# Fitting a helical minibinder to an Ltp family lipoprotein

This site posed a problem of mixed chemistry: tyrosines and methionines lay among lysines, carboxylates and exposed loop backbone. A binder had to cover nonpolar surface without stranding the polar groups beside it. The target was an Ltp family lipoprotein from the Terrabacteria group, possibly a single domain of it.

Target sequence: MANLPTEYKSALNKAYAYSEKMAMSKMGLYNQLTSEYGEKFSPEAAQYAIDNVKADWNSNTLIKARKYQDSMSMSPEAIRDQLTSEYGEKFTQEEADYAIQNLN

The starting design, an 84-residue minibinder, faced it with its first and third helices.

Starting sequence: EEEEKRLEKLYEKTRSLITKALDVLDDFKDRKEVYREAAREVIKNVESILDEIEKRVDSEQAKRIRYAFNPFLVEARIMEIEAE

Predicted starting complex, target first:
Amino acid sequence: MANLPTEYKSALNKAYAYSEKMAMSKMGLYNQLTSEYGEKFSPEAAQYAIDNVKADWNSNTLIKARKYQDSMSMSPEAIRDQLTSEYGEKFTQEEADYAIQNLN
Amino acid sequence: EEEEKRLEKLYEKTRSLITKALDVLDDFKDRKEVYREAAREVIKNVESILDEIEKRVDSEQAKRIRYAFNPFLVEARIMEIEAE
């Protein structure tokens, strides 16, 4: 890992941006980094990025939960479903548990 | 089965494009008027897409589409609020 291609550095920079701006889940971030309609990074560069980004996935999940509550008036259980759905945010069940436990 | 895979691919394409657009919009947050109008256009377009798709699919697919598009609605609504 000492000789990183520029693509890996670019993928990592984008991972920080998406995580910090949009509180994305790890899997959502990987998908966005590799998507041909998104960032088009190689799977290897995207994997490096999600492994090395210093994101707080629990914090991201809580941020998203609060956004759904504040902007869409969703109940905690509806938010849990949205957070963990494979069609939705794609957070893990453990991350959603953390978020719901800390949601007002 | 084949239609479900096509819909899933369509959701991925749409999600990726809108997510990239929202990331670009964040770079313009210092230009409040432009930022607010762009966020409103995202909301309008997503709601229009949802209305059209929900008329053409069964209730199970409509539910999945809601899960897929709600992330865009929530981000755009927050961006609109932040621009005010």
């Amino acid at each position: 890992m000492a000789n990183l291609p520029t693509e890996y550095k670019s993928a990592l920079n984008k991972a920080y941006a998406y995580s910090e701006k949009m509180a994305m889940s790890k899997m959502g971030l990987y998908n966005q980094l590799t998507s041909e309609y998104g960032e088009k990074f190689s799977p290897e560069a995207a994997q490096y990025a999600i492994d090395n980004v210093k994101a707080d996935w629990n914090s991201n999940t809580l941020i998203k939960a609060r956004k759904y509550q504040d902007s869409m008036s969703m109940s905690p259980e509806a938010i849990r479903d949205q957070l963990t759905s494979e069609y939705g945010e794609k957070f893990t069940q453990e991350e959603a548990d953390y978020a719901i436990q800390n949601l007002n | 089965e084949e239609e479900e895979k096509r819909l899933e691919k369509l959701y991925e394409k749409t999600r990726s494009l809108i997510t990239k657009a929202l990331d670009v919009l964040d770079d313009f947050k210092d230009r409040k008027e432009v930022y607010r109008e762009a966020a409103r256009e995202v909301i309008k377009n997503v709601e229009s897409i949802l209305d059209e798709i929900e008329k053409r699919v069964d209730s199970e697919q409509a539910k999945r589409i809601r899960y897929a598009f709600n992330p865009f609605l929530v981000e755009a609504r927050i961006m609109e609020i932040e621009a005010e």

All structures and binding effects here were computed, not measured, and may be mistaken. Each variant was made from the best design so far, called the parent, and compared with it. Mutations and numbered positions are the binder's.

## 1. Positions 68, 75 and 77

The first variant changed A to Y at position 68, E to Q at 75 and R to K at 77. The alanine's backbone had hydrogen-bonded to that of target Y87, the glutamate had formed salt bridges with target K64 and K67, and the arginine had rested on target S71.

The effect on binding was a probable impairment, so the parent stayed. The tyrosine packed against Y87 without the backbone bond, while positions 75 and 77 lost steady contact. Removing the charge opposite the lysines may have contributed.

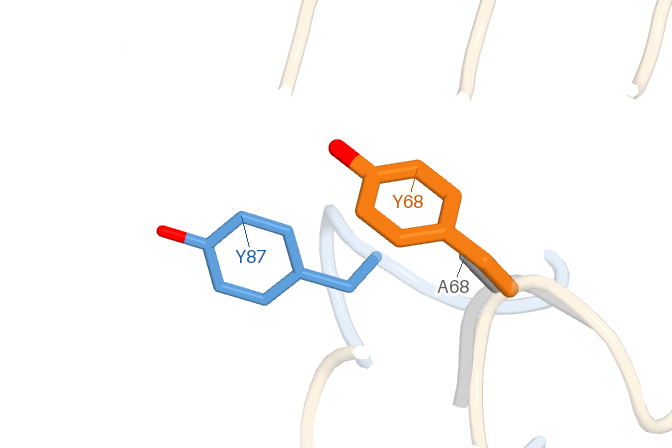
A to Y at position 68 beside target Y87, with the old side chain gray, the new one orange and target residues blue. Dashes in these pictures mark polar contacts in a single prediction; the discussion ignores those that don't recur across predictions.

## 2. Position 16

The mutation was S to F at position 16, in the first helix. The serine had hydrogen-bonded to target Q32 and S35 and touched Y37.

The model's guess was that this strengthened binding, and the variant became the parent. The phenylalanine gave up those hydrogen bonds and lay against target Y37 and G38. Covering this loop with an aromatic ring was apparently worth more than the polar contacts.

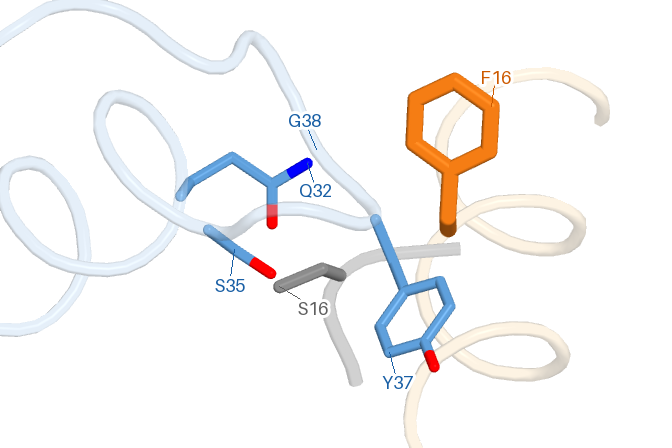
S to F at position 16, with target Q32, S35, Y37 and G38.

## 3. Positions 20, 74 and 82

This variant changed K to V at position 20, V to L at 74 and E to L at 82. Only the valine at 74 had held steady contacts, with target K67, Y68 and M72.

What it produced was far weaker predicted binding, and it was dropped. The complex could not be placed reliably. Crowding at 74 was one possibility, but no contacts were available to check it.

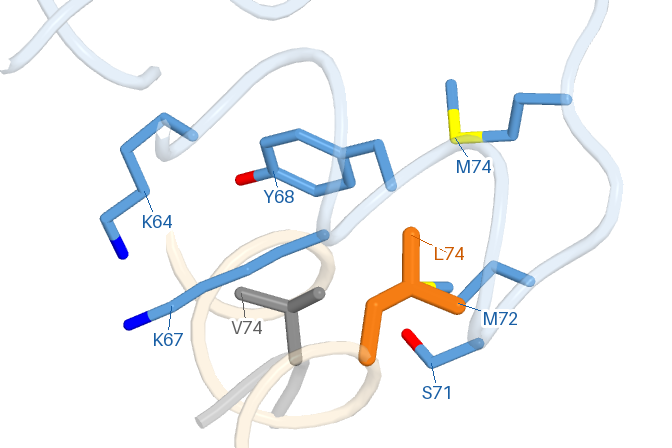
V to L at position 74, overlaid on the parent's pose near target K67, Y68 and M72.

## 4. Positions 71, 72 and 74

The mutations were P to D at position 71, F to W at 72 and V to M at 74. The proline had touched target E89 and made a backbone hydrogen bond to K64. The phenylalanine had lain on target M22 and M24, and the valine on K67, Y68 and M72.

The modelled grip was far looser than before, so the parent remained. No dependable binding geometry emerged. The added bulk at 72 or 74 may have been hard to accommodate.

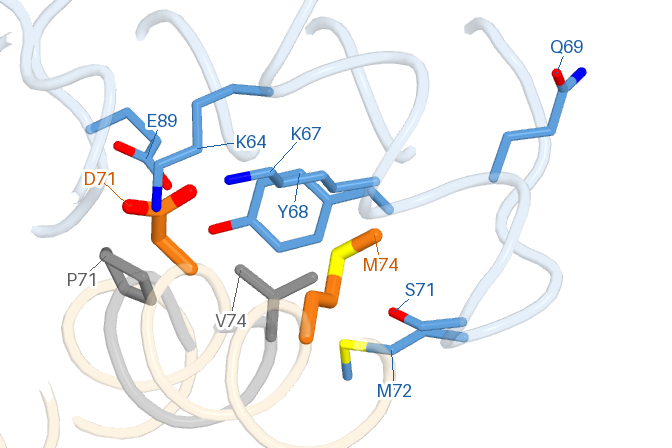
P to D at position 71 and V to M at 74, overlaid on the parent's pose near target K64, Y68, M72 and E89.

## 5. Positions 17, 20 and 72

This variant changed L to S at position 17, K to V at 20 and F to L at 72. The first two residues had lacked steady target contacts, while the phenylalanine had packed against target M22 and M24.

The prediction was a gain in affinity, and all three mutations were carried forward. The serine's backbone hydrogen-bonded to that of target Y37, the valine met G38, and the new leucine made no steady contact. A closer fit along the loop plausibly outweighed the lost methionine packing.

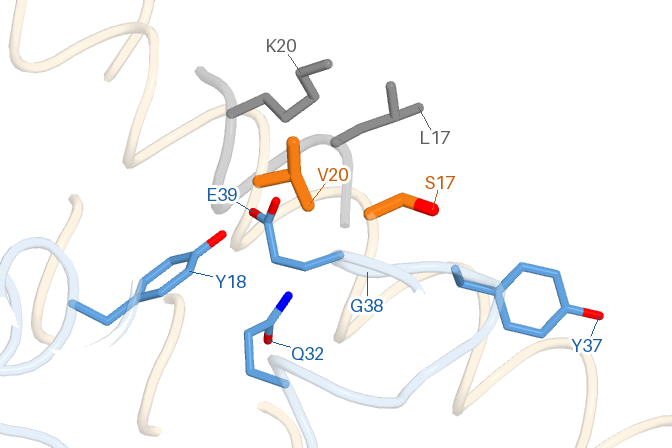
K to V at position 20 and L to S at 17, with target Y37, G38 and E39.

## 6. Positions 60, 68 and 75

The mutations were E to K at position 60, A to K at 68 and E to L at 75. Position 60 had made no steady contact, and the alanine had shared a backbone bond with target Y87. The glutamate at 75 had paired with target K64 and K67 and touched M22.

The set was expected to weaken binding greatly and was discarded. The backbone bond survived, but the leucine lost hold of the target. Losing the salt bridges while making the binder more positive probably suited this lysine-bearing patch poorly.

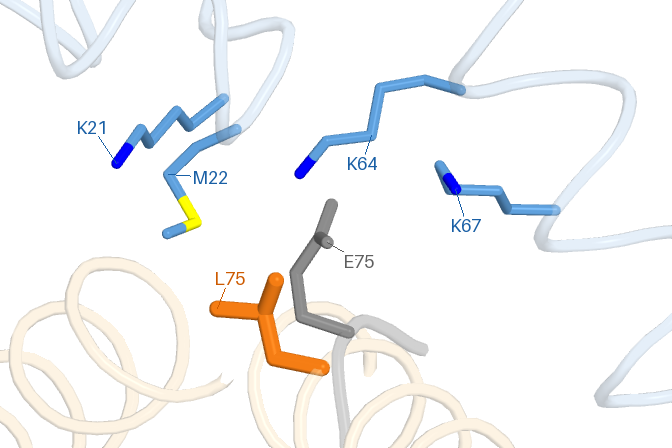
E to L at position 75, with target M22, K64 and K67.

## 7. Positions 19, 64 and 74

This variant changed T to N at position 19, R to L at 64 and V to Q at 74. The threonine had touched target Y18, M22 and Q32, the arginine Y87, and the valine K67, Y68 and M72.

The result was a probable severe impairment, and the parent stood. The model found no trustworthy arrangement. Polar amides may have fitted badly against the tyrosines and methionines, though no mutation could be singled out.

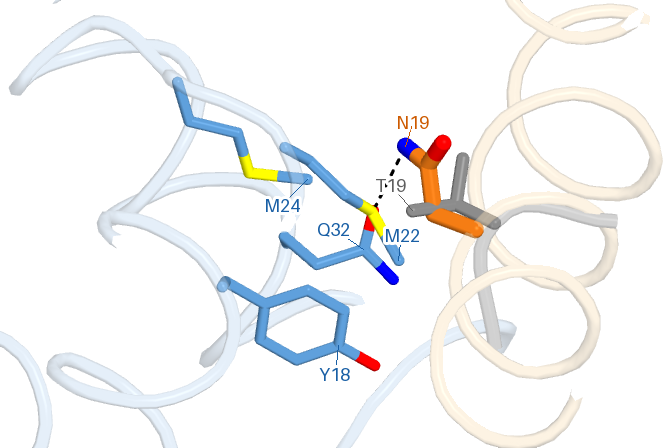
T to N at position 19, with target Y18, M22, M24 and Q32.

## 8. Positions 9, 71 and 75

The mutations were K to V at position 9, P to H at 71 and E to V at 75. The lysine had paired with target E36 and touched Y37, and the proline had rested on E89. The glutamate had bridged target K64 and K67 beside M22.

The computed guess was that binding weakened sharply, so none was kept. The histidine gained hydrogen bonds to target Y68 and E89, but the valine at 9 only grazed Y37 and that at 75 kept just M22. The lost salt bridges likely outweighed the new bonds.

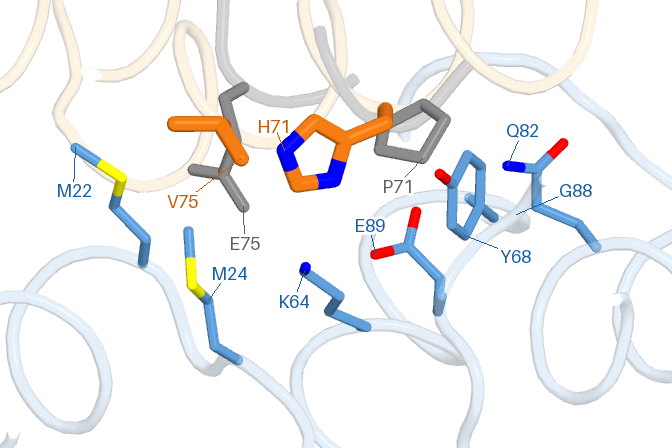
P to H at position 71 and E to V at 75, with target M22, K64, Y68 and E89.

## 9. Positions 20, 71 and 77

This variant changed V to W at position 20, P to A at 71 and R to Y at 77. The old residues had touched target G38, E89 and S71, respectively.

These mutations produced weaker predicted binding and were set aside. The tryptophan left G38 and only brushed target Y18, the alanine made faint contacts, and the tyrosine covered target S71 and M72. The large indole may have fitted poorly beside the loop.

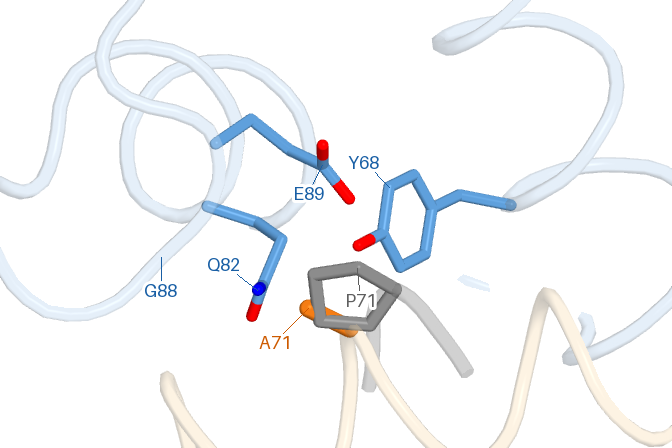
P to A at position 71, with target Y68, Q82, G88 and E89.

## 10. Positions 19, 23 and 78

The mutations were T to R at position 19, D to L at 23 and I to M at 78. The threonine had touched target Y18, M22 and Q32, and the isoleucine K67 and S71. The aspartate had paired with target K14 and K21 and touched Y18, but lay near the like-charged E39.

The predicted grip was tighter than before, making this the new parent. The arginine kept the threonine's contacts, reached target M24 and hydrogen-bonded to Q32, despite nearing the positive K64. The leucine packed against target A17, Y18, K21 and M22, while the methionine kept its predecessor's partners. Broader coverage of this largely nonpolar patch probably repaid the lost salt bridges.

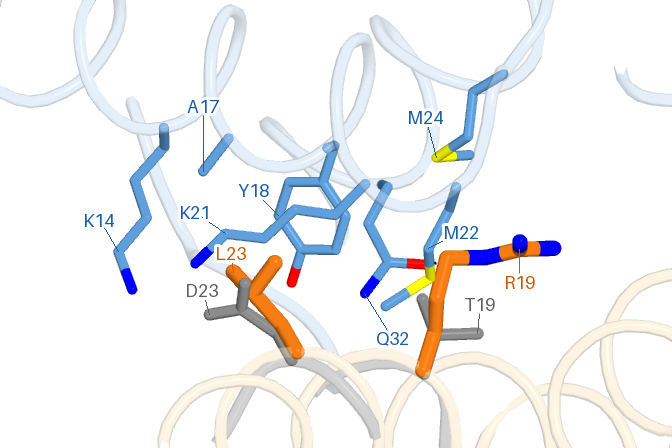
D to L at position 23 and T to R at 19, with target A17, Y18, K21, M22, M24 and Q32.

## 11. Positions 12, 74 and 79

This variant changed E to Q at position 12, V to L at 74 and M to L at 79. Only the valine had made steady contacts, with target K67, Y68 and M72.

The model gave a large loss in affinity, and the parent was retained. The glutamine reached target Y37 and the leucine at 74 added K64, while 79 stayed clear. These contacts did not explain the loss, although thinner packing at positions 75 and 78 suggested that the leucine had displaced its neighbors.

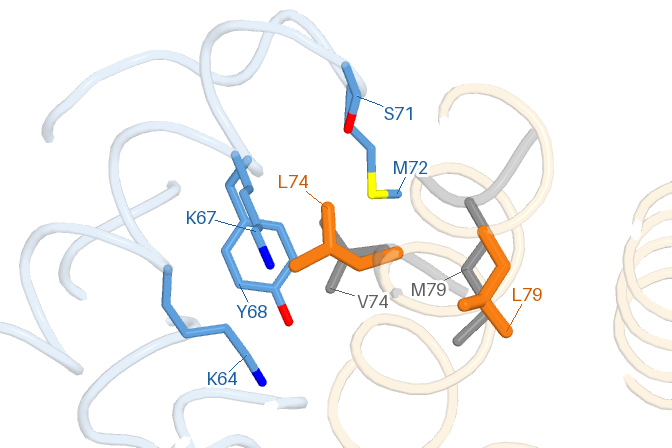
V to L at position 74 and M to L at 79, with target K64, K67, Y68, S71 and M72.

## 12. Position 77

The mutation was R to K at position 77, where the arginine had rested on target S71.

It was expected to leave binding about as it was, and was not adopted. The lysine touched target M72 instead, suggesting that either long, positive side chain served. This pointed suspicion in variant 1 toward positions 68 and 75, albeit on a different parent.

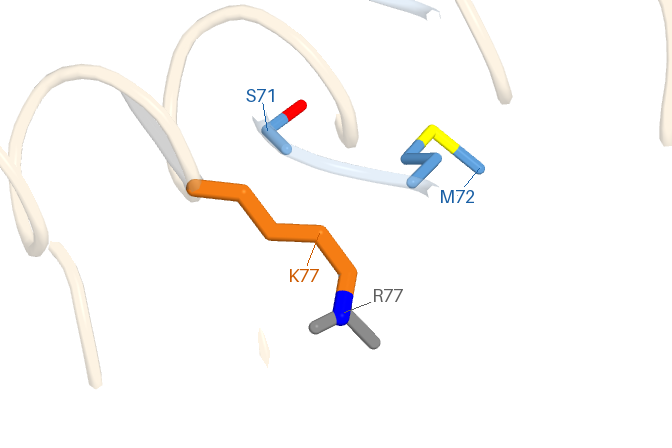
R to K at position 77, with target S71 and M72.

## 13. Positions 24, 74 and 75

This variant changed V to E at position 24, V to L at 74 and E to L at 75. Position 24 had made no steady contact, 74 had packed on target K67, Y68 and M72, and 75 had paired with K64 and K67 beside M22.

The verdict was a probable large impairment, so the parent stayed. The leucine at 74 kept the valine's partners, but neither 24 nor 75 held the target. Lost charge pairing and extra bulk could both have contributed.

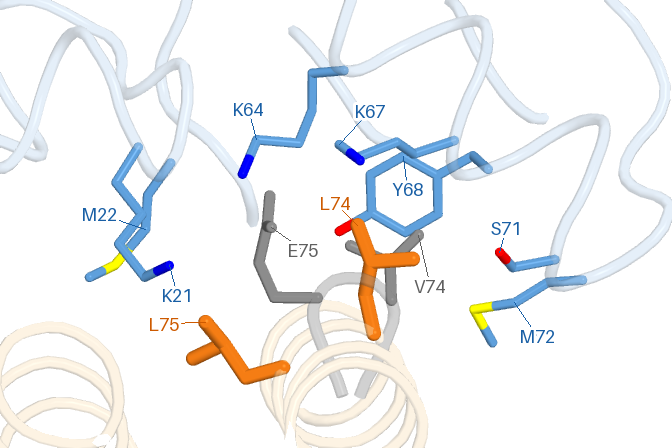
V to L at position 74 and E to L at 75, with target K64, K67, Y68 and M72.

## 14. Positions 13, 23 and 75

The mutations were K to R at position 13, L to A at 23 and E to L at 75. The lysine had touched target Y37, and the leucine A17, Y18, K21 and M22. The glutamate had bridged target K64 and K67 and touched M22.

The model's guess was much weaker binding, and the variant was dropped. The arginine kept Y37, but the alanine retained only Y18 and the new leucine only M22. Losing packing on one helix and salt bridges on the other was the likely cost.

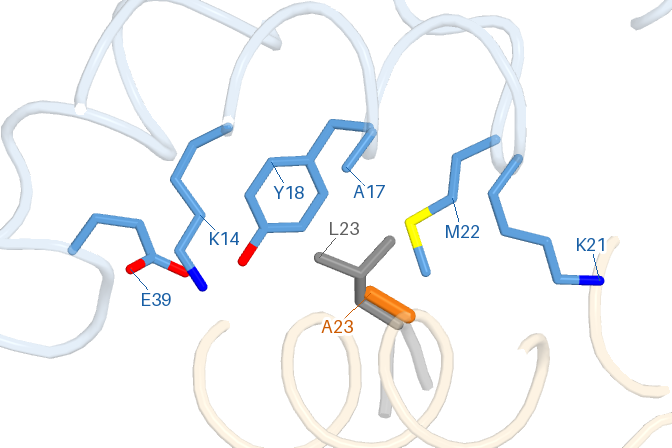
L to A at position 23, with target A17, Y18, K21 and M22.

## 15. Position 81

The mutation was I to L at position 81, where the isoleucine had touched target S71.

What it produced was essentially unaltered predicted binding, and the parent remained. The leucine made the same contact, so side-chain branching seemed to matter little here.

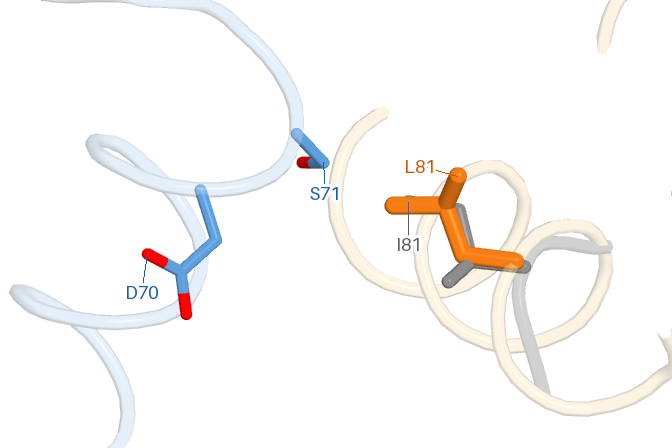
I to L at position 81, with target D70 and S71.

## 16. Position 71

The mutation was P to A at position 71, where the proline had rested on target E89.

The modelled grip was about as tight as before, and the proline stayed. The alanine only skimmed target Y68, Q82 and E89, so the ring's packing seemed dispensable. The loss in variant 9 therefore more likely arose at 20 or 77.

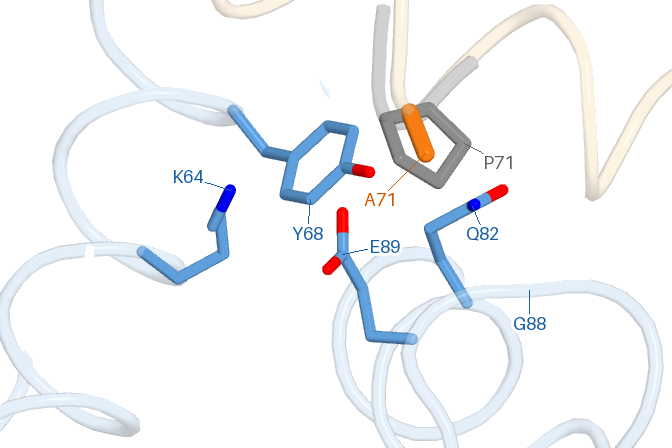
P to A at position 71, with target Y68, Q82 and E89.

## 17. Position 71

This variant changed P to D at position 71, again replacing the ring that touched target E89.

The prediction showed no real change in affinity, so the parent was kept. The aspartate gained a salt bridge with target K64 and a backbone hydrogen bond to Y68, but sat near the negative E89. Attraction and repulsion may have cancelled.

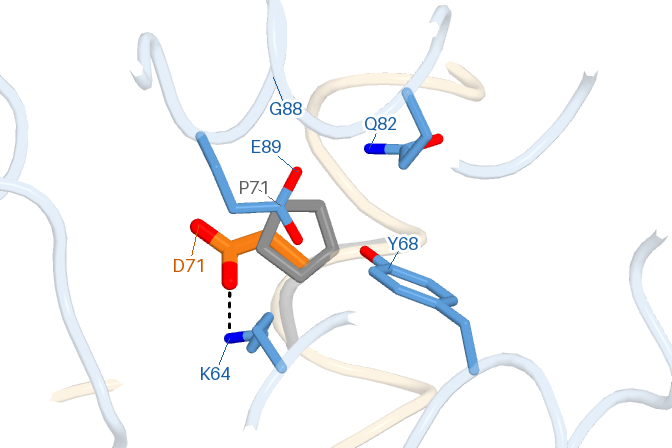
P to D at position 71, with target K64, Y68 and E89.

## 18. Position 22

The mutation was L to M at position 22, where the leucine had packed against target M22.

It was expected to leave binding much the same, and was not carried forward. The new methionine made only glancing contact, suggesting that this packing contributed little.

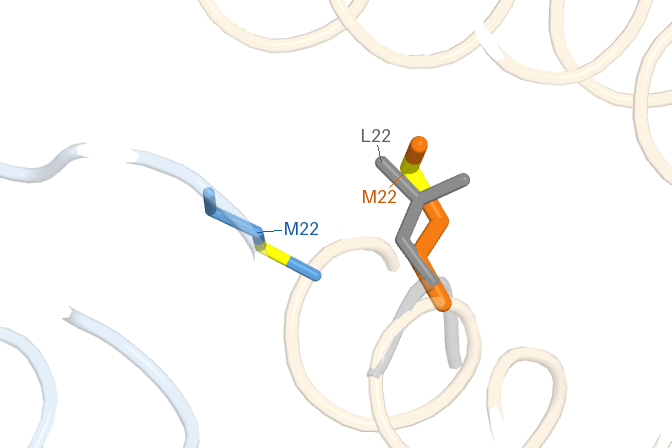
L to M at binder position 22, beside target M22.

## What the predictions favored

The best design was variant 10, which also carried the mutations of variants 2 and 5. It was predicted to bind far better than the start, with a confidently modelled interface.

Final sequence: EEEEKRLEKLYEKTRFSIRVALLVLDDFKDRKEVYREAAREVIKNVESILDEIEKRVDSEQAKRIRYAFNPLLVEARMMEIEAE

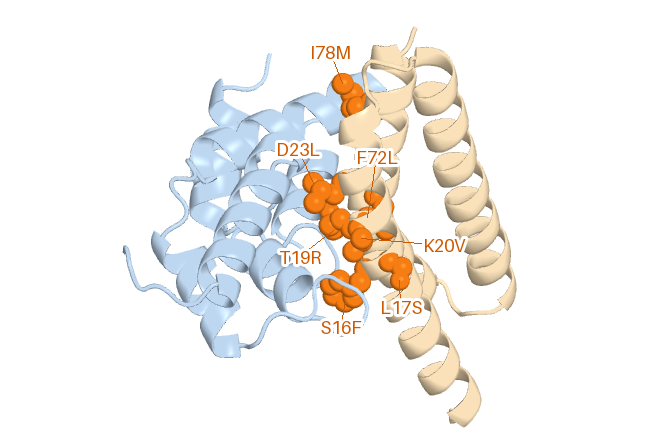
The final complex, with the target pale blue, the binder pale orange and side chains that differ from the start as orange spheres.

On the first helix, the predictions favored an aromatic ring at 16 against target N31, Q32, S35 and Y37, the only gain traced to a single mutation. Within combined changes, they favored a compact valine at 20 beside target G38, an arginine at 19 reaching Q32 across the methionines, and a leucine at 23 covering A17, Y18, K21 and M22. Aspartates at 26 and 27 paired with target K21.

On the third helix, the tyrosine at 67 and asparagine at 70 held target Q82, and the backbone at 68 bonded to Y87. The predictions favored a small hydrophobic valine at 74, against target K67, Y68 and M72, and a glutamate at 75, between K64 and K67. Every variant that changed either fared worse, though neither was changed alone. Positions 22, 71, 77 and 81 tolerated the single substitutions tried.

The changes to avoid, on this computed evidence, were enlarging position 74 and removing the negative charge at 75, and more tentatively adding bulk at 20 or trimming the leucine at 23.